# Variants of a minibinder against a putative BolA-like protein

The target is a putative BolA-like protein from Vibrionaceae.

Target sequence: MDSVEVKNILDQALSIEELHVKGEGSHYEVIAIDASFEGMNRVKKQQLIYAPLMEYIQRNDIHAVSIKAYTPEEWERDKKLMSL

Starting binder sequence: GLEEVLEYAKLYRQILEAKKAGGQLSEEDKRQLENVNQLIYYLEKIRDYGVEEELSELFDKIVEAEDVGEYIDKNIEEILEEVKKYLEEVEASQ

Structure prediction before any mutation:
Amino acid sequence: MDSVEVKNILDQALSIEELHVKGEGSHYEVIAIDASFEGMNRVKKQQLIYAPLMEYIQRNDIHAVSIKAYTPEEWERDKKLMSL
Amino acid sequence: GLEEVLEYAKLYRQILEAKKAGGQLSEEDKRQLENVNQLIYYLEKIRDYGVEEELSELFDKIVEAEDVGEYIDKNIEEILEEVKKYLEEVEASQ
Repeated sequence: MDSVEVKNILDQALSIEELHVKGEGSHYEVIAIDASFEGMNRVKKQQLIYAPLMEYIQRNDIHAVSIKAYTPEEWERDKKLMSL
Repeated sequence: GLEEVLEYAKLYRQILEAKKAGGQLSEEDKRQLENVNQLIYYLEKIRDYGVEEELSELFDKIVEAEDVGEYIDKNIEEILEEVKKYLEEVEASQ
């Protein structure tokens, strides 16, 4: 399954302001940025993003997913630290 | 804390069980499923004993990781060893 398909699944299931999906083989990195993550614990954010992907994991269309969830404010701060 | 680690371990188990239901569990995934089942068992016992405070540094390290799932996946055998050793000490002193 390519990363565009994974992104479309998440876009249709979730109302995420900014979503980046990068894939290599059947391993995917998901970066989700949404204001609704404010005050939400890290496990809860992971659960929300995994939920629409579980059926594809069961089908073996997705093997591994790395998920990073940010508020827009967190993303702007961490984007500068990560990219450089 | 312990509850956050436990909830993440349960999510990790859920992911591995989804792979199992699809008949796509690799030998490494089978090992990881056994490992995460053991981790959940040990953590629940530690919580039931009320002695999680001694492992607070371990739990903080886990939940403060940039990617908690990746950290658990990569380090589960080391985490298990530390948790198991602690639980054995607790039970020996009971």

All structures, and the effect of each mutation on binding, are computational predictions rather than measurements.

## 1. V63E

With V63E, in binder helix 3, predicted binding is unchanged. The backbone hydrogen bond from V63 to target R42 disappears, and the glutamate only grazes that arginine. Binder A18 replaces I15 and K19 against target I57, while binder E66 loses its salt bridge to target K68. These shifts have no clear net effect, so the starting design remains the incumbent, the best design so far.

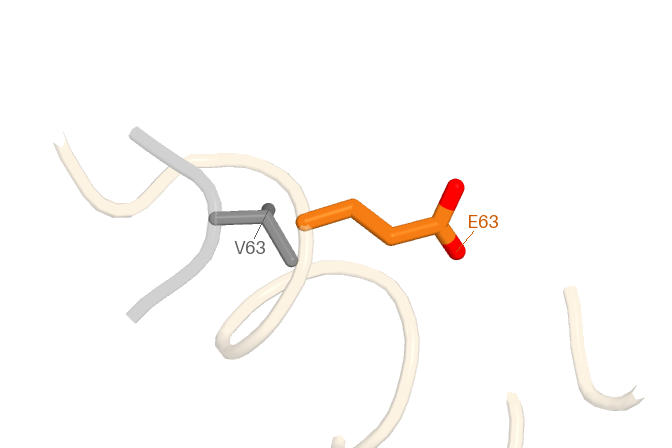
The V63E site, with the old side chain in gray and the new one in orange; target residues, otherwise blue, are too distant to be drawn. These views use one predicted model apiece and draw its polar contacts as dashes; the text counts only contacts that most of the models share.

## 2. Q24N

Q24N, in the loop after binder helix 1, is predicted to boost binding. Both amides rest against target N60, but glutamine hydrogen-bonds to N60 itself, whereas asparagine bonds to the backbone of target Q58. Being one methylene shorter, asparagine may make its bond at a smaller cost in flexibility. Q24N is carried forward.

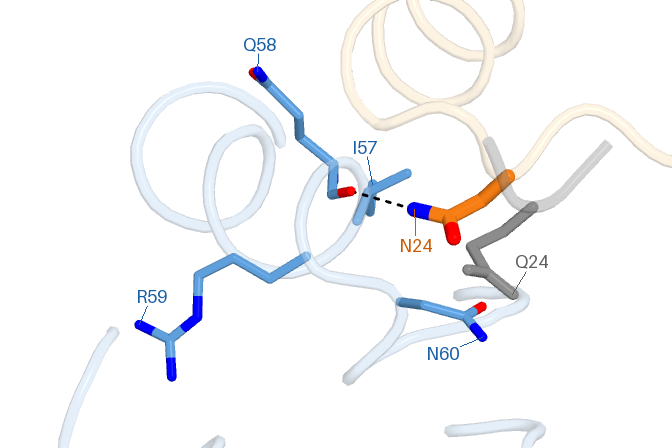
Q24N beside target I57, Q58, R59 and N60.

## 3. K19I

Predicted binding is greatly reduced by K19I, in binder helix 1. The lysine lies against target I57 and hydrogen-bonds to the backbone of target H63, a bond that an isoleucine side chain cannot make. That loss may contribute, but the variant cannot be placed reliably on the target, so its contacts are unknown. The incumbent is retained.

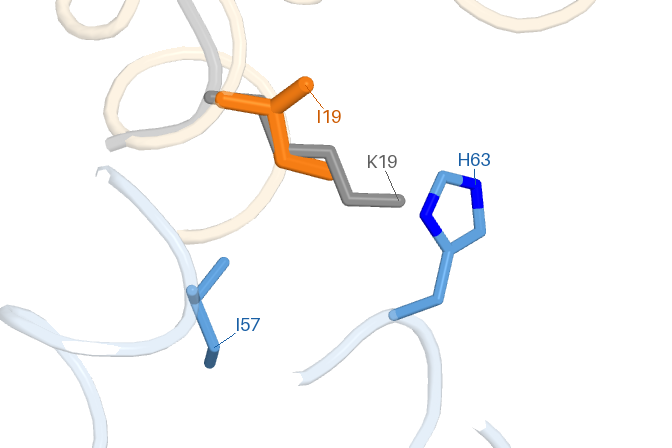
K19I with target I57 and H63.

## 4. I15V+G69V

Together, I15V in binder helix 1 and G69V in helix 4 improve predicted binding. V15 keeps the isoleucine's contacts with target Y50 and M54, while V69 sits against target Q46 and Y50, where glycine had no consistent partner. Binder E4 also gains a salt bridge to target R42, binder E66 a contact with target K68, and binder D67 a hydrogen bond to target Q46. Added nonpolar packing beside Y50 is a plausible cause, although neither mutation is tested alone. Both enter the incumbent.

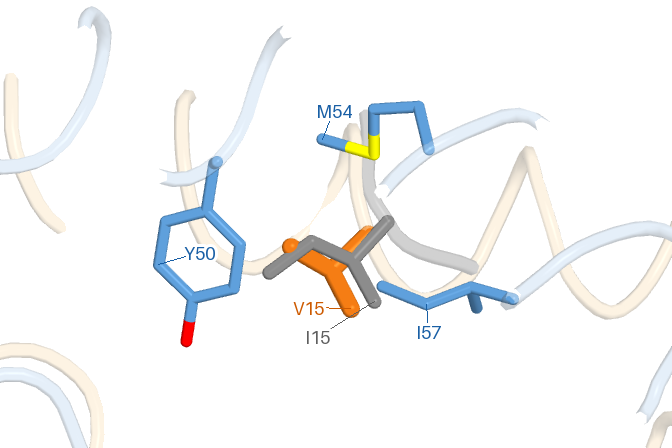
I15V with target Y50, M54 and I57.

## 5. L11Y

L11Y, in binder helix 1, is predicted to diminish binding sharply. Leucine nestles among Q46, Q47 and Y50 on the target's helical surface. The tyrosine variant has no dependable modelled arrangement, so it is only an inference that the larger, rigid ring cannot fit this space. L11 is kept.

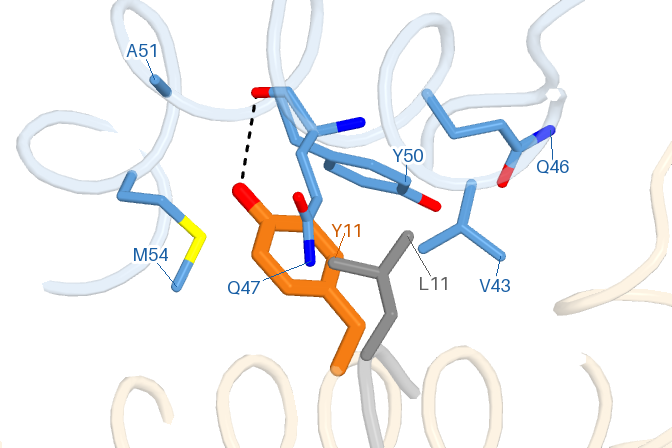
L11Y among target V43, Q46, Q47, Y50, A51 and M54.

## 6. G22S

G22S, at the end of binder helix 1, reduces predicted binding. Serine leans on target Q58, which glycine only brushes, but binder A21 loses its own contact with Q58. The exchange may be a poor one, or the end of the helix may benefit from glycine's backbone freedom. The mutation is dropped.

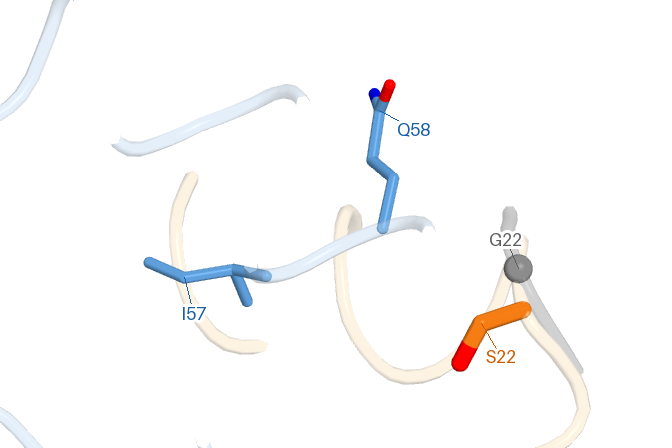
G22S next to target I57 and Q58.

## 7. Q14Y+N24D

Predicted binding is reduced when Q14Y, in binder helix 1, accompanies N24D in the following loop. Tyrosine engages target M54 more fully than glutamine does, but binder V15 loses contact with that methionine. D24 stays against target N60 without the bond to the target Q58 backbone, consistent with aspartate lacking an amide hydrogen to donate. The salt bridge from binder E4 to target R42 also goes. Either mutation could be responsible, and neither is kept.

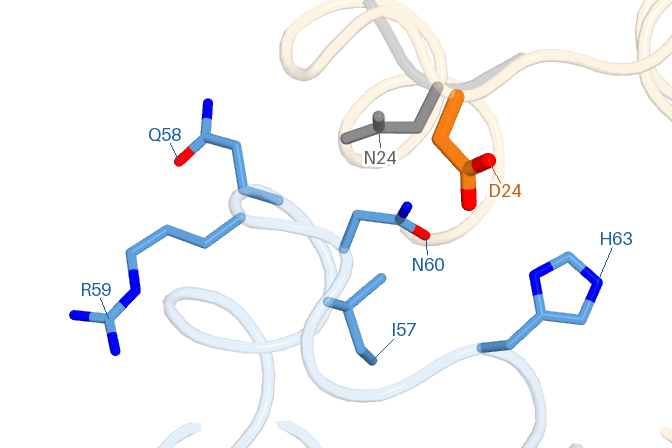
N24D with target I57, Q58, R59, N60 and H63.

## 8. V68P

V68P, at the start of binder helix 4, leaves predicted binding unchanged. Valine and proline both make only marginal contact with target R42 and Q46, and proline is often tolerated in the first turn of a helix. Binder E4 loses its salt bridge to target R42 at no evident cost. The incumbent keeps V68.

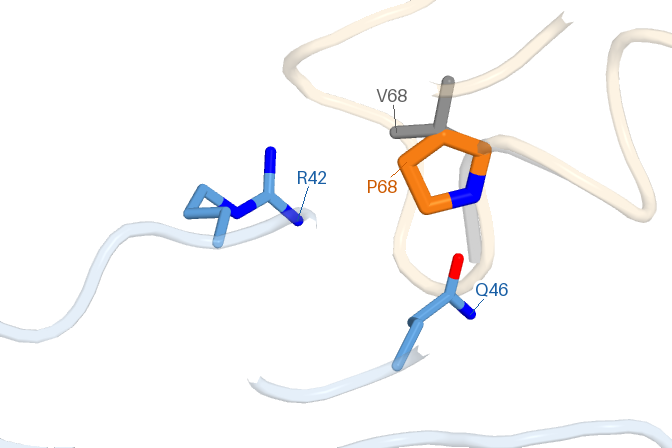
V68P near target R42 and Q46.

## 9. K19L

K19L, in binder helix 1, is predicted to diminish binding. Leucine contacts target I57 and H63 but gives up the lysine's hydrogen bond to the H63 backbone, and the salt bridge between binder E4 and target R42 is absent too. Nonpolar contact seems an inadequate substitute for lysine's polar tip. K19 stays.

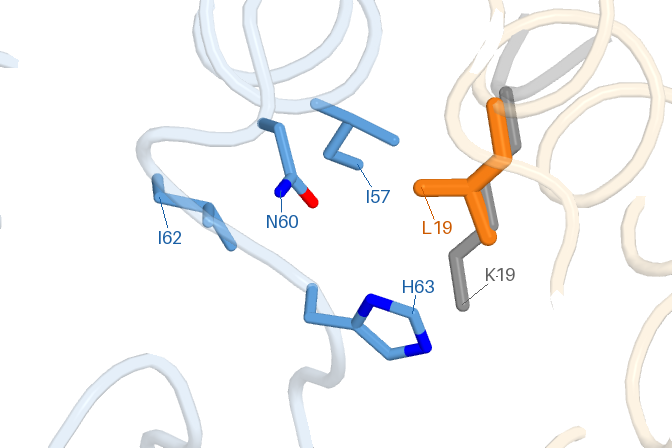
K19L with target I57, N60, I62 and H63.

## 10. E4D

Predicted binding is essentially unchanged by E4D, near the start of binder helix 1. The shorter acid no longer pairs with target R42 and only skims target N41. This suggests that the salt bridge contributes little, as is common for ion pairs exposed to water. The incumbent stands.

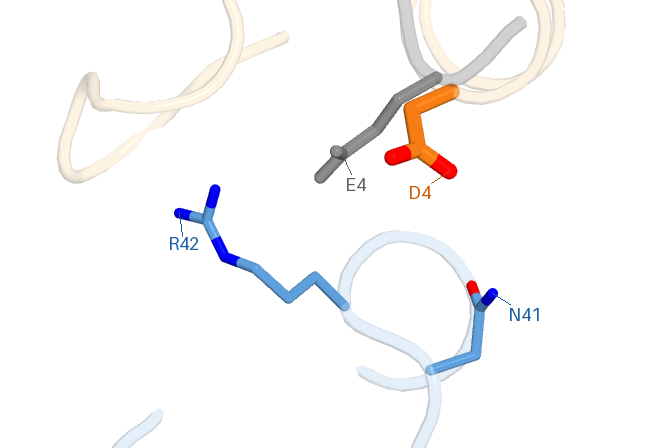
E4D beside target N41 and R42.

## 11. V68K+V69G

V68K+V69G, at the start of binder helix 4, greatly reduces predicted binding. Glycine removes the packing of V69 against target Q46 and Y50, and the new lysine lies at the fringe of the like-charged target K68. Binder D67 gains a salt bridge to target R42, but hydrogen bonds from binder Y8 and A65 are lost, as is the contact of binder E66 with target K68. Lost packing and an unsuitable charge may both matter. Neither mutation is retained.

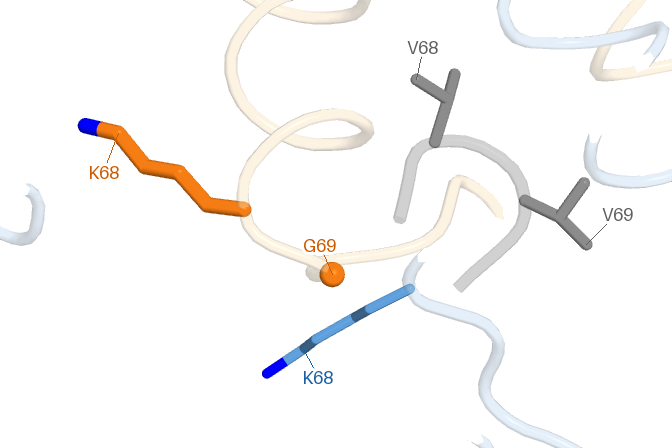
V68K+V69G near target K68, with the old binder laid onto the new pose.

## 12. Y8G

Y8G, in binder helix 1, is predicted to boost binding greatly. Tyrosine contacts target R42, V43 and Q46 and hydrogen-bonds to the V43 backbone, whereas glycine scarcely reaches V43. Binder E4 trades its salt bridge with target R42 for packing against target N41 and V43, and binder E7 gains a hydrogen bond to N41. The backbones of binder V63 and A65 lose their bonds to R42.

The contacts alone do not explain so large a gain. One possibility is that removing the bulky ring lets the surrounding surfaces settle together more comfortably. Y8G joins the incumbent.

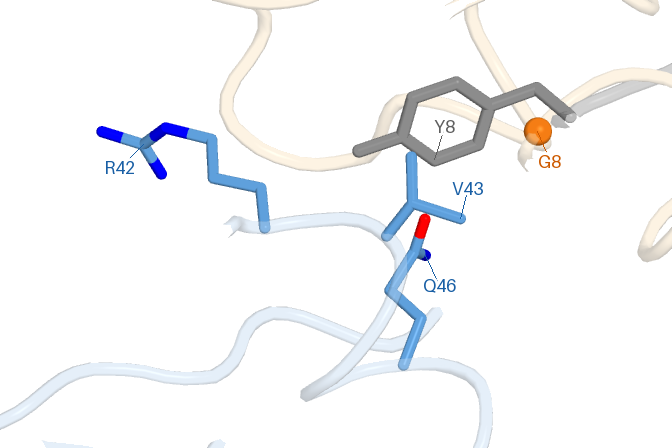
Y8G with target R42, V43 and Q46.

## 13. K19F

With K19F, in binder helix 1, predicted binding is reduced. The ring meets target I57 and H63 but cannot reproduce the bond to the H63 backbone. Binder A18 gains contact with I57, while binder V15 and A21 part from target M54 and Q58, respectively, and binder N24 moves its hydrogen bond from target Q58 to N60. Isoleucine, leucine and phenylalanine all lack a side-chain donor, which may be their shared handicap. Lysine is retained.

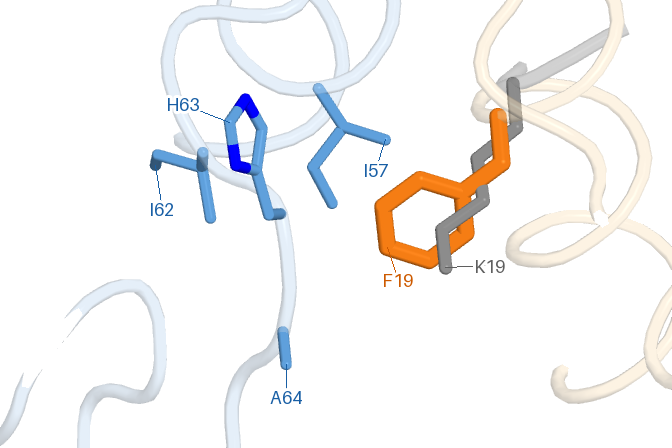
K19F with target I57, I62, H63 and A64.

## 14. E27K

E27K, in binder helix 2, leaves predicted binding unchanged. Neither side chain has a persistent contact with the target, which probably explains why the charge can be reversed without consequence. The mutation is not carried forward.

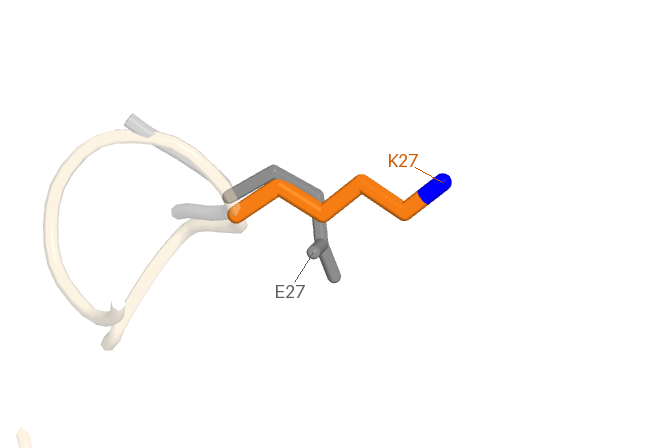
The E27K site, with no target residue near enough to be drawn.

## 15. V63D+D67I

Combining V63D in binder helix 3 with D67I in the following loop greatly reduces predicted binding. Position 63 stays at the margin of target R42. Binder D67 hydrogen-bonds to target Q46, S66 and the I67 backbone, whereas isoleucine merely rests against target S66 and K68. Binder V68 also loses its hold on target R42 and Q46, and new hydrogen bonds from binder A65 and E70 do not compensate. Loss of the aspartate's polar network is the likelier cause, though the mutations are not separated. Both are discarded.

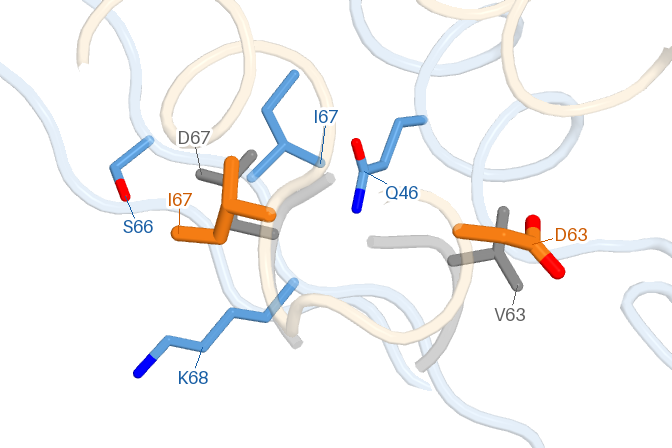
V63D+D67I with target Q46, S66, I67 and K68.

## 16. E4K+V68E

E4K+V68E, in binder helices 1 and 4, is predicted to diminish binding severely. K4 keeps little of the glutamate's contact with target N41 and V43. E68 still touches V43 but lacks the valine's packing against target R42 and its backbone bond to target Q46, and binder V69 no longer packs against Q46. Placing a carboxylate against nonpolar V43 may be costly, but the share of each mutation is unresolved. The incumbent is kept.

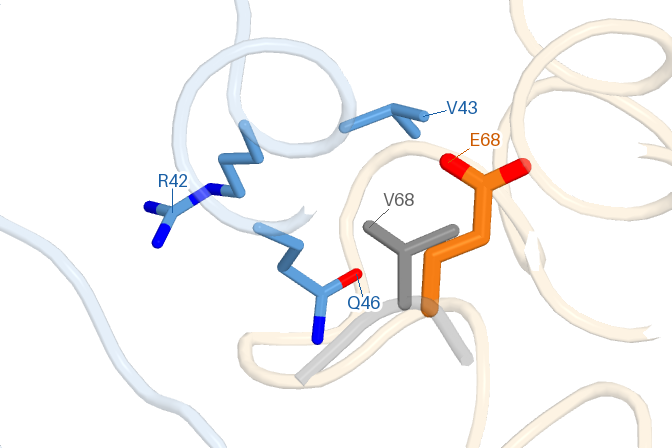
V68E with target R42, V43 and Q46.

## 17. E70D

Predicted binding is unchanged with E70D, in binder helix 4. Glutamate only just reaches target S66, and the shorter aspartate has no stable partner, so little appears to be at stake. E70 remains.

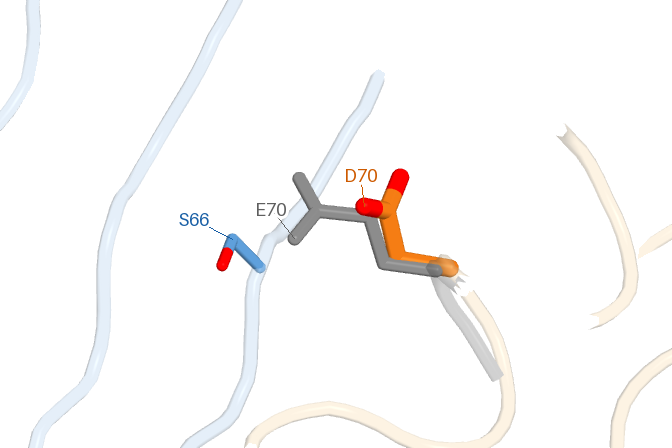
E70D near target S66.

## 18. E66W

E66W, in the loop before binder helix 4, reduces predicted binding. Glutamate forms a salt bridge with target K68 and a hydrogen bond with target Y70. Tryptophan makes neither, spreading instead across target R42, K68, Y70, E74 and D78. The backbones of binder E64 and A65 gain bonds to R42, while binder V68 loses contact with it. Matched polar partners seem to count for more here than a broad footprint, and E66 is kept.

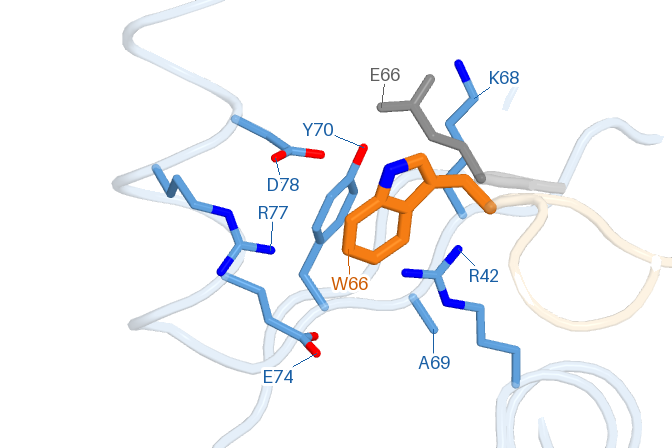
E66W with target R42, K68, Y70, E74 and D78.

## Final design and target preferences

The best design overall carries Y8G+I15V+Q24N+G69V. Its predicted binding is greatly improved over the start, and its interface is modelled with confidence.

Final binder sequence: GLEEVLEGAKLYRQVLEAKKAGGNLSEEDKRQLENVNQLIYYLEKIRDYGVEEELSELFDKIVEAEDVVEYIDKNIEEILEEVKKYLEEVEASQ

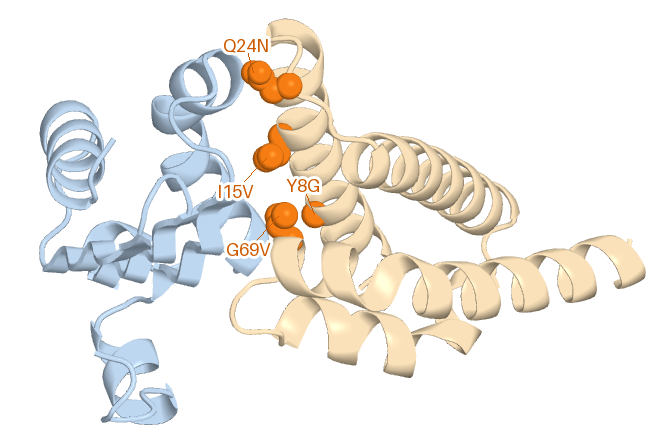
The final complex, with the target in pale blue, the binder in pale orange and side chains that differ from the start as orange spheres.

Against the target's helical surface, the predictions favor compact aliphatic side chains: binder L11, V15 and V69 surround target Y50, and binder V68 covers target R42 and V43. Nearby, glycine is much preferred to tyrosine at binder position 8, with binder E4 and E7 engaging target N41 and V43.

On either side of this patch, the predictions favor specific polar groups. Binder K19 and N24 offer hydrogen-bond donors to the target backbone at H63 and Q58, with binder A21 resting against Q58. Along the target strand, acids are preferred: binder E66 pairs with target K68 and Y70, and binder D67 bonds to target S66 and I67 as well as helical Q46.

The predictions disfavor tyrosine at binder position 11, nonpolar residues at 19, serine at 22 and tryptophan at 66. Aspartate at 24, isoleucine at 67, a charge at 68 and glycine at 69 also look unfavorable, although that evidence comes only from paired mutations. Across this series, exchanging a well-placed side-chain hydrogen bond for more nonpolar contact reduces predicted binding.